Biochemist: The target is a CobQ/CobB/MinD/ParA nucleotide binding domain-containing protein from a Clostridiales bacterium.

Its sequence is: MAADKHFFAPAGDKRLFIIVGAFGSGKTEFALNLALSLAGQGRPAALADLDLVNPYFRSREKSGMLEICGVKMIAPEGALRNADLPSIPPALPRLIYDKKTAGVVDVGGDRTGARVLAAYARDILKQDPSVWYVFNRSRYDNARNDAALTSLKQIEVSCGLRVNGIVHNTHLMGDTTAATVLWGFEAAKRLSELAGMPLVCHCARRDLIDELQTLSPLFPMTLYMNRPWEDG

The starting 79-residue minibinder is: SELKELVSELKEQLVENGLERLAEQVAQLVFFIMNRRRDGDDDDDAEREIDRRMREIMGDEELSDDAREQFRRIIRSLR

This is the structural model for those sequences.
């Protein structure tokens, strides 16, 4: 009912979320957490995974688990039959126009996912999308603000969409501390100013949240893709 | 599947009662447990995290006895 404004929740009047960022920024992890949050709010939710390089094994296994949790998984059509011929999933155009379903689109780190979005850019824009750049100061492409801005602008050209928000996701996986996140915030704030767009939220592992109460809004993250408490 | 129905029913009940944060916690924990099992993870840290989150959910004062029992059924299906 009343939202805790200190914690991030996706706006109820937004339904299409395009998640972009440099390789290693954590955009897939953020996209998973966002999709589960949407499904937990009782909305029909879908996650479209456009990472066409190696989505097949992990995406297929995760599809059933996500559906149990209320998230419909949309993956390349060819992934089940022929991994050598990736194609646009037919459910993606339907998601773009389905006003009832909250859709999270994870744009892979390669150019193929961006091309898929570019093919639908005009249709996506009609839906007033959230297009969020995931920023991680610990990654080379984000270590300097001019490099991060360049990365952001190159993604805009590739996908034909304008980024309209920055998701702060600075982390060192299992080695992340509250100081790590605050260090990343300094750069994320400068990037927000340079790019002329807001910081959407500050992501951090759930166990760090109590130490980060000076940041708002916070998005407590569960790390699913890696074993962040384990460093074998 | 039966697990999908159990999870959906609990989440709907929680959302209807204004407990969206708990519904998100349930969805996150369910996915976490399933994803850990799929990867063959025997890590003690993961088990402690699961137990901690279960205690957080079960300890919430606004959780009804019916929702608590539904949550127990979900967890039994997963473990």
């Amino acid at each position: 009912m009343a939202a805790d404004k200190h914690f991030f929740a996706p706006a109820g009047d937004k339904r299409l979320f395009i998640i972009v960022g440099a390789f290693g920024s954590g955009k897939t992890e953020f996209a998973l957490n966002l999709a589960l949050s949407l499904a937990g709010q009782g909305r029909p939710a879908a996650l479209a995974d456009l990472d066409l390089v190696n989505p097949y094994f992990r995406s297929r296994e995760k599809s059933g688990m996500l559906e149990i949790c209320g998230v419909k998984m949309i993956a390349p059509e060819g992934a089940l039959r022929n991994a050598d011929l990736p194609s646009i999933p037919p459910a993606l155009p339907r998601l773009i126009y389905d006003k009832k379903t909250a859709g999270v689109v994870d744009v892979g780190g390669d150019r193929t996912g961006a091309r898929v979005l570019a093919a639908y850019a005009r249709d996506i824009l009609k839906q007033d999308p959230s297009v969020w750049y995931v920023f991680n100061r610990s990654r080379y492409d984000n270590a300097r603000n001019d490099a991060a801005l360049t990365s952001l602008k190159q993604i805009e050209v590739s996908c034909g969409l304008r980024v309209n928000g920055i998701v702060h996701n600075t982390h060192l996986m299992g080695d992340t501390t509250a100081a790590t996140v605050l260090w990343g915030f300094e750069a994320a704030k400068r990037l927000s100013e340079l790019a002329g767009m807001p910081l959407v939220c500050h992501c951090a592992r759930r166990d760090l949240i109590d130490e980060l109460q000076t940041l708002s809004p916070l998005f407590p993250m569960t790390l699913y893709m890696n074993r962040p408490w384990e460093d074998g | 599947s039966e697990l999908k129905e159990l999870v959906s029913e609990l989440k709907e009940q929680l959302v209807e009662n204004g407990l969206e944060r708990l519904a998100e916690q349930v969805a996150q924990l369910v996915f976490f447990i399933m994803n850990r099992r799929r990867d063959g993870d025997d890590d003690d840290d993961a088990e402690r995290e699961i137990d901690r989150r279960m205690r957080e959910i079960m300890g919430d004062e606004e959780l009804s006895d019916d929702a608590r029992e539904q949550f127990r059924r979900i967890i039994r299906s997963l473990r």

Where does it sit?

Structural biologist: Mainly against target helices bearing Leu36, Met65, Ile68 and Cys69, and a loop bearing Thr222 and Tyr224. The binder's second helix supplies most of the contact. Every structure and outcome here is computed, with nothing measured in a lab.

Biochemist: Call the best design so far the baseline. Does mutating the binder's aspartate 43 to serine gain or lose affinity?

Structural biologist: Neither; predicted affinity is conserved. This loop position makes no stable contact with the target as either residue, and the baseline keeps aspartate.

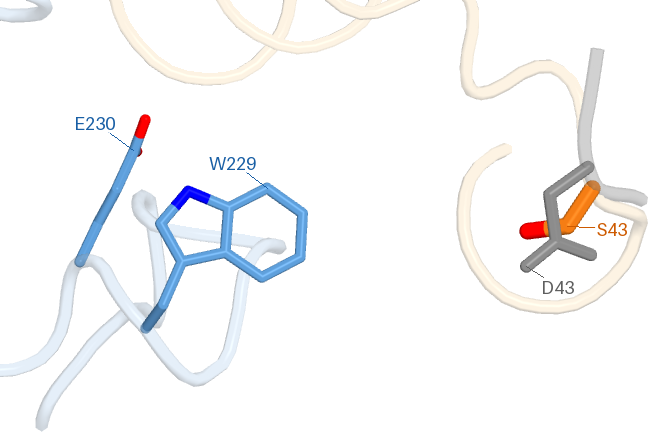
Aspartate 43 to serine with target Trp229 and Glu230; in close-ups the old side chain is gray, the new one orange and target residues blue. These views use one predicted model apiece and draw its polar contacts as dashes; the text counts only contacts that most of the models share.

Biochemist: Does aspartate 45 to glycine do anything to binding?

Structural biologist: Not really, it's predicted to be neutral. Neither residue engages the target from this spot on the third helix, so aspartate stays.

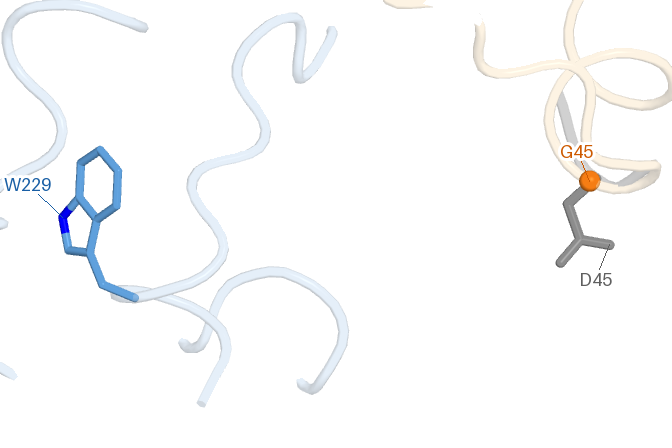
Aspartate 45 to glycine, with target Trp229.

Biochemist: Does phenylalanine 32 to isoleucine make the binder stickier?

Structural biologist: No, less sticky in the prediction. Both residues rest against target Thr222 and Tyr224, but the flat aromatic ring probably covers them better. Nearby, binder Asn35 gains contacts with target Lys62 and Met65, while binder Arg38 comes close to that lysine's like charge. Phenylalanine stays.

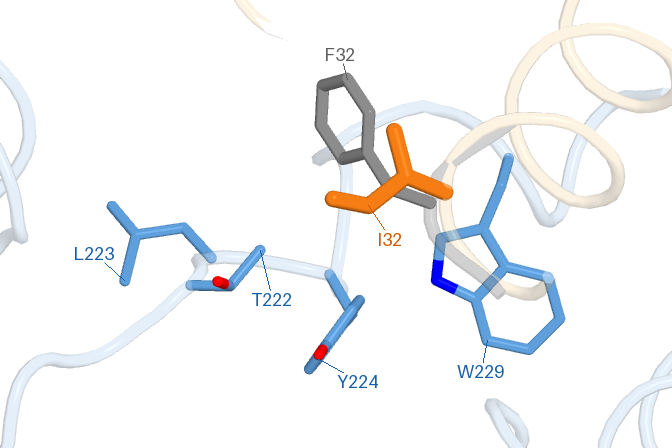
Phenylalanine 32 to isoleucine, with target Thr222 and Tyr224.

Biochemist: Does glutamate 24 to threonine improve binding?

Structural biologist: Yes, predicted binding improves, and this design becomes the baseline. Glutamate hydrogen-bonds to target Ser37 and lies against Gly40, whereas threonine simply rests on Ser37. Elsewhere, binder Glu20 now meets target Gln41, and binder Gln28 gains a backbone hydrogen bond with target Tyr224. The shorter, uncharged side chain may let the second helix settle better.

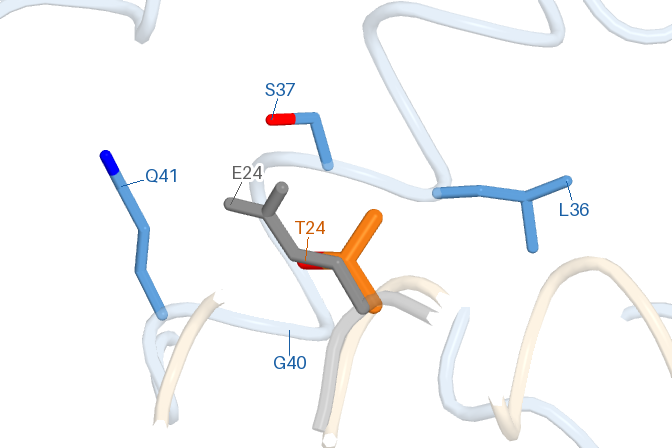
Glutamate 24 to threonine, with target Ser37, Gly40 and Gln41.

Biochemist: Gain, loss or no change from arginine 21 to isoleucine?

Structural biologist: A large predicted loss, so arginine stays. It only grazes target Ala2, and isoleucine makes no lasting contact, which hardly explains a drop this big. Isoleucine branches next to the backbone and may suit this part of the helix poorly.

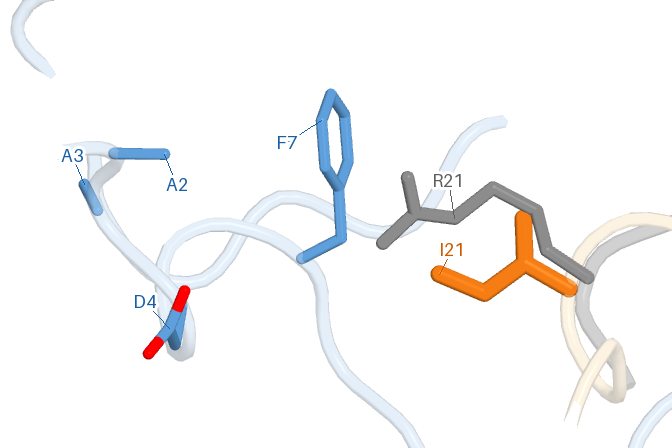
Arginine 21 to isoleucine, with target Ala2, Asp4 and Phe7.

Biochemist: Does the design with glutamate 56 to asparagine gain or lose affinity against the baseline?

Structural biologist: It loses predicted affinity. Binder Glu56 forms a salt bridge with target Arg206, and the shorter, neutral asparagine loses touch with the target. Removing that charge pair is the likely cost, and glutamate is kept.

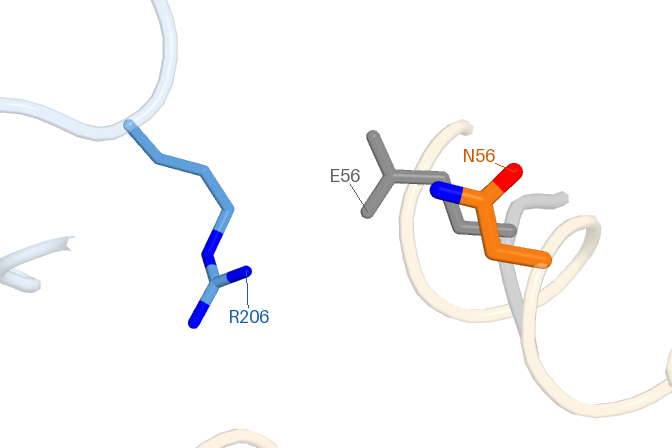
Glutamate 56 to asparagine, with target Arg206.

Biochemist: Do threonine 24 to histidine and aspartate 39 to tryptophan, together, affect binding at all?

Structural biologist: Yes, they greatly weaken predicted binding, and neither is kept. In the baseline, Thr24 rests on target Ser37, while Asp39 forms a salt bridge with target Lys62 and a hydrogen bond with Asn226. The mutant cannot be placed reliably on the target. Added bulk at either position could be responsible.

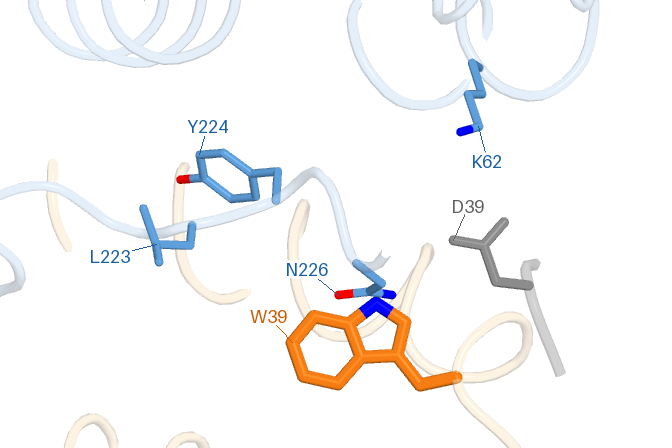
Aspartate 39 to tryptophan, overlaid on the baseline pose, with target Lys62 and Asn226.

Biochemist: Is the binder stickier with threonine 24 to alanine plus methionine 34 to glutamate?

Structural biologist: No, it's predicted to be far less sticky, so the baseline stands. No trustworthy bound arrangement emerges. Binder Met34 normally lies on target Met65 and Ile68, and burying a charge there would plausibly be costly. But alanine also trims the side chain touching target Ser37, so the effects cannot be separated.

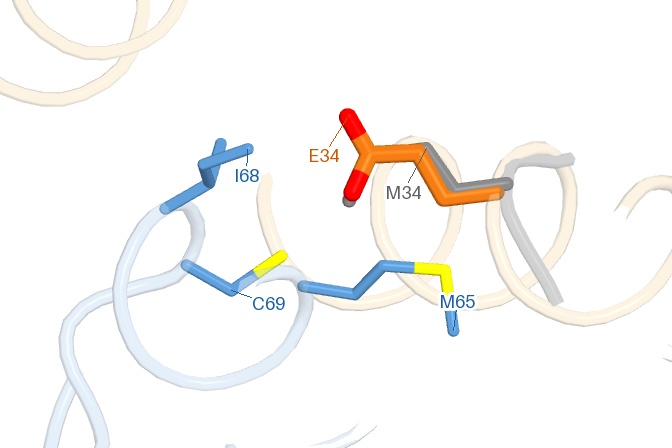
Methionine 34 to glutamate, overlaid on the baseline pose, with target Met65 and Ile68.

Biochemist: Does lysine 11 to arginine with asparagine 35 to isoleucine improve binding?

Structural biologist: Yes, in the prediction, and both mutations enter the baseline. Lys11 hydrogen-bonds to the target backbone at Cys69; arginine does so at Ala39. Asn35 hydrogen-bonds to target Tyr56 and the backbone of Tyr224, whereas isoleucine leans on target Lys62 and Met65. Nonpolar contact with methionine and lysine's hydrocarbon stem may outweigh those bonds, though either mutation could supply the gain.

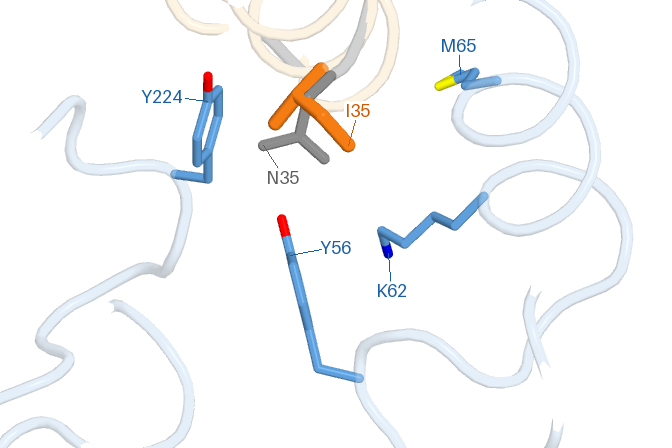
Asparagine 35 to isoleucine, with target Tyr56, Lys62, Met65 and Tyr224.

Biochemist: Gain, loss or no change from glutamine 25 to methionine with methionine 34 to leucine?

Structural biologist: No real change is predicted, and neither is adopted. Binder position 25 only brushes target Arg206 either way. Leucine keeps methionine's contacts with target Met65 and Ile68, suggesting that this patch accepts another hydrophobic residue of similar size.

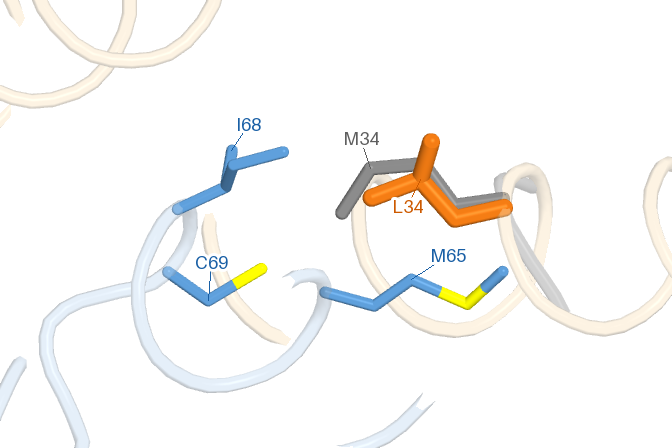
Methionine 34 to leucine, with target Met65 and Ile68.

Biochemist: Does alanine 27 to leucine gain or lose affinity?

Structural biologist: It gains predicted affinity and joins the baseline. Alanine scarcely reaches target Leu36 and Cys69, while leucine sits against Ala39 and Cys69. It seems to fill a nonpolar hollow, enough to offset binder Gln28 losing contact with target Leu36.

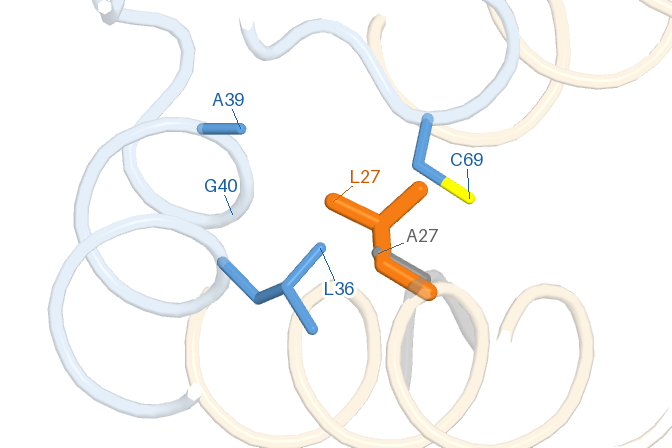
Alanine 27 to leucine, with target Leu36, Ala39 and Cys69.

Biochemist: Does leucine 27 to tryptophan do anything to binding?

Structural biologist: Yes, it sharply weakens modelled binding. Tryptophan still meets target Ala39 but loses Cys69. Its rigid double ring is probably too large for the space, so leucine stays.

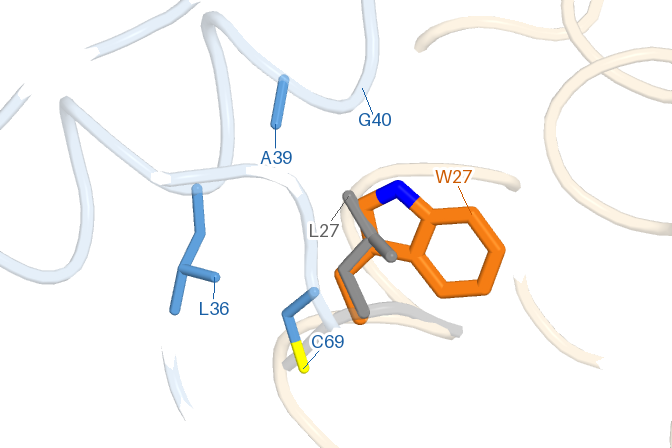
Leucine 27 to tryptophan, with target Ala39 and Cys69.

Biochemist: Does leucine 27 to glutamate make the binder stickier?

Structural biologist: No, far less sticky by prediction, and leucine again stays. The binder's placement becomes uncertain, so I can only infer that a carboxylate is unwelcome against target Ala39 and Cys69, where it would shed water without a compensating charge.

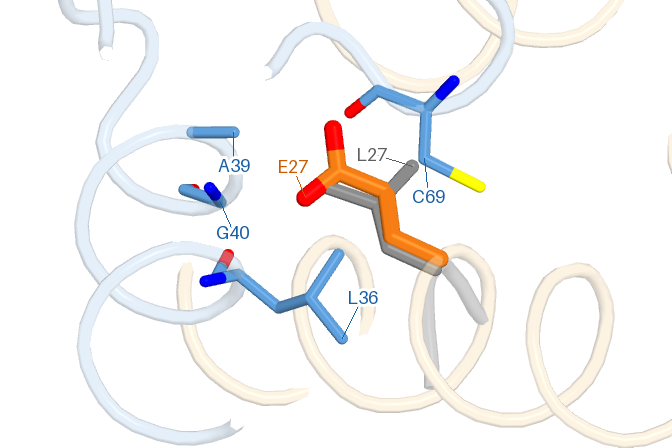
Leucine 27 to glutamate, overlaid on the baseline pose, with target Ala39 and Cys69.

Biochemist: Does aspartate 39 to histidine improve binding?

Structural biologist: No, the prediction is roughly neutral, and aspartate remains. In this baseline Asp39 only skims target Tyr56; histidine skims Tyr56 and Lys62. Binder Phe31 loses contact with target Leu32, Phe57 and Cys69, and the contacts don't explain why that costs so little.

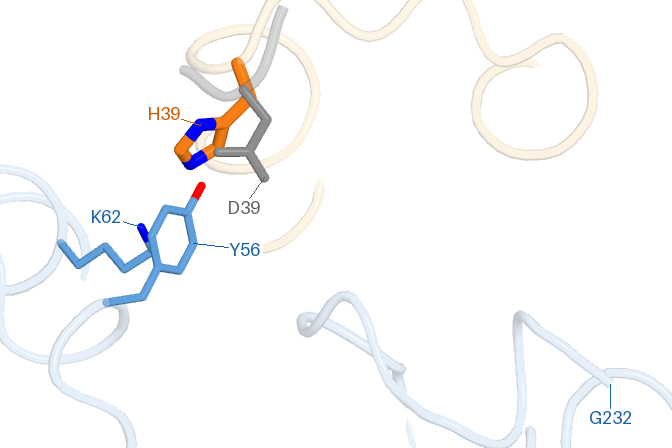
Aspartate 39 to histidine, with target Tyr56 and Lys62.

Biochemist: Gain, loss or no change from arginine 21 to aspartate?

Structural biologist: Essentially no predicted change, so arginine stays. In the current baseline it forms a salt bridge with target Asp4 and lies against Phe7. Aspartate keeps only the Phe7 contact. Since reversing the charge is tolerated, that salt bridge appears to contribute little.

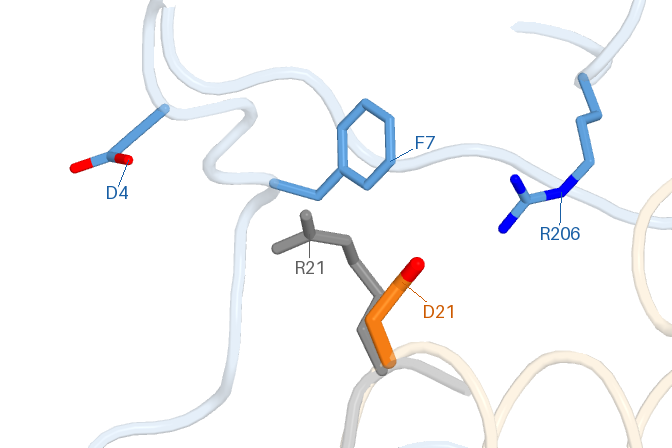
Arginine 21 to aspartate, with target Asp4 and Phe7.

Biochemist: Does lysine 4 to isoleucine raise or lower affinity?

Structural biologist: Neither; computed affinity holds, and lysine is retained. Both touch target Ile68 from the first helix, so lysine's hydrocarbon stem may already provide what isoleucine offers.

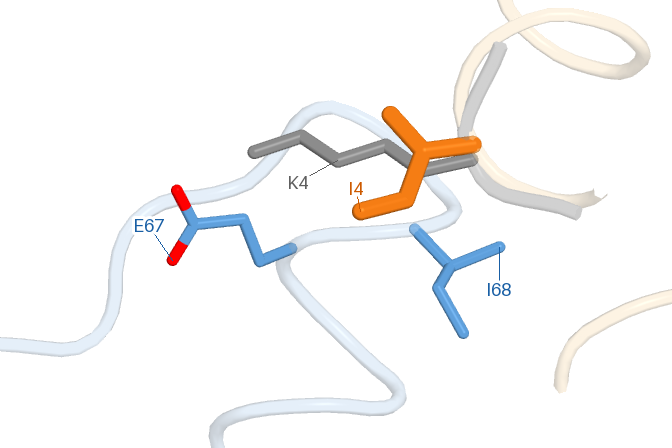
Lysine 4 to isoleucine, with target Glu67 and Ile68.

Biochemist: Do valine 7 to isoleucine and arginine 21 to methionine change binding at all?

Structural biologist: Not really; the pair is predicted neutral and isn't kept. Val7 rests on target Ile68, which isoleucine only grazes. Met21 gives up the salt bridge to target Asp4, keeps Phe7 and adds Ala9. Binder Asp39 gains a hydrogen bond to target Tyr56 and a salt bridge to Lys62, while binder Val30 leaves target Cys69. These shifts may cancel. With aspartate and methionine both tolerated at 21, isoleucine's earlier loss may reflect its shape or the different baseline.

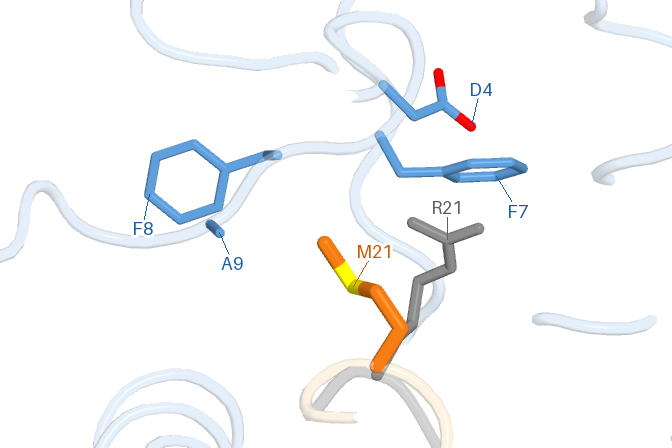
Arginine 21 to methionine, with target Asp4, Phe7 and Ala9.

Biochemist: Does leucine 3 to alanine make the binder stickier?

Structural biologist: No, about equally sticky as modelled, and leucine stays. Alanine still touches target Ile68, so the longer side chain apparently adds little.

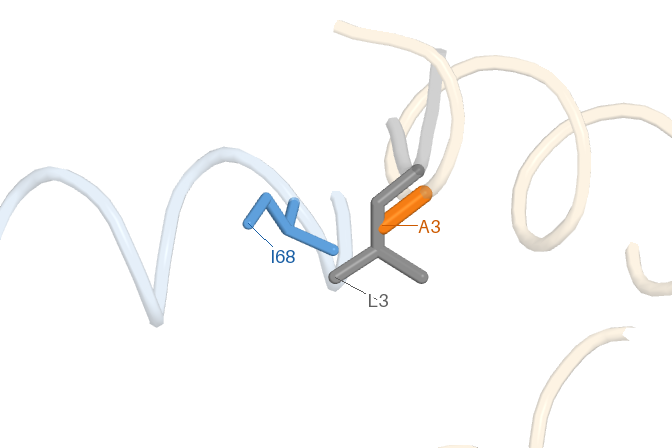
Leucine 3 to alanine, with target Ile68.

Biochemist: Which design comes out best overall?

Structural biologist: The one combining lysine 11 to arginine, glutamate 24 to threonine, alanine 27 to leucine and asparagine 35 to isoleucine. It is predicted to bind far better than the starting design, with a confidently modelled interface.

Its sequence is: SELKELVSELREQLVENGLERLATQVLQLVFFIMIRRRDGDDDDDAEREIDRRMREIMGDEELSDDAREQFRRIIRSLR

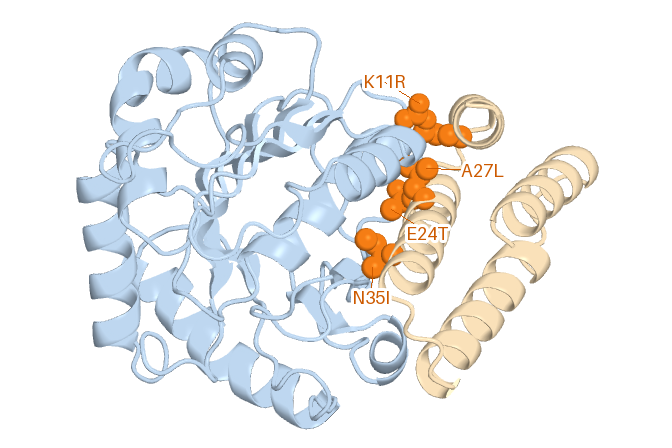
The whole final complex, with the target pale blue, the binder pale orange and side chains that differ from the start as orange spheres.

Biochemist: So what does this target want from a binder?

Structural biologist: The predictions favor a hydrophobic face on the binder's second helix. At its center, Phe31 contacts target residues including Leu36, Met65, Cys69 and Tyr224, although no mutation tests it. Position 27 favors leucine against target Ala39 and Cys69: alanine seems too small, tryptophan too large and glutamate too polar. Position 32 prefers phenylalanine to isoleucine against target Thr222 and Tyr224, and position 34 accepts methionine or leucine against target Met65 and Ile68. Ile35 and Arg11 are favored as a pair.

Around that face, the predictions favor compact threonine over glutamate at binder position 24, and glutamate over asparagine at 56. Polar contacts in the best design include binder Gln28 with target Asn33 and Tyr224, binder Arg38 with target Glu61, and binder Arg53 with target Thr222. The mutations at binder positions 3, 4, 43 and 45 matter little.

They argue against glutamate or a bulky ring at 27, isoleucine at 21, and the combinations of His24 with Trp39 and Ala24 with Glu34.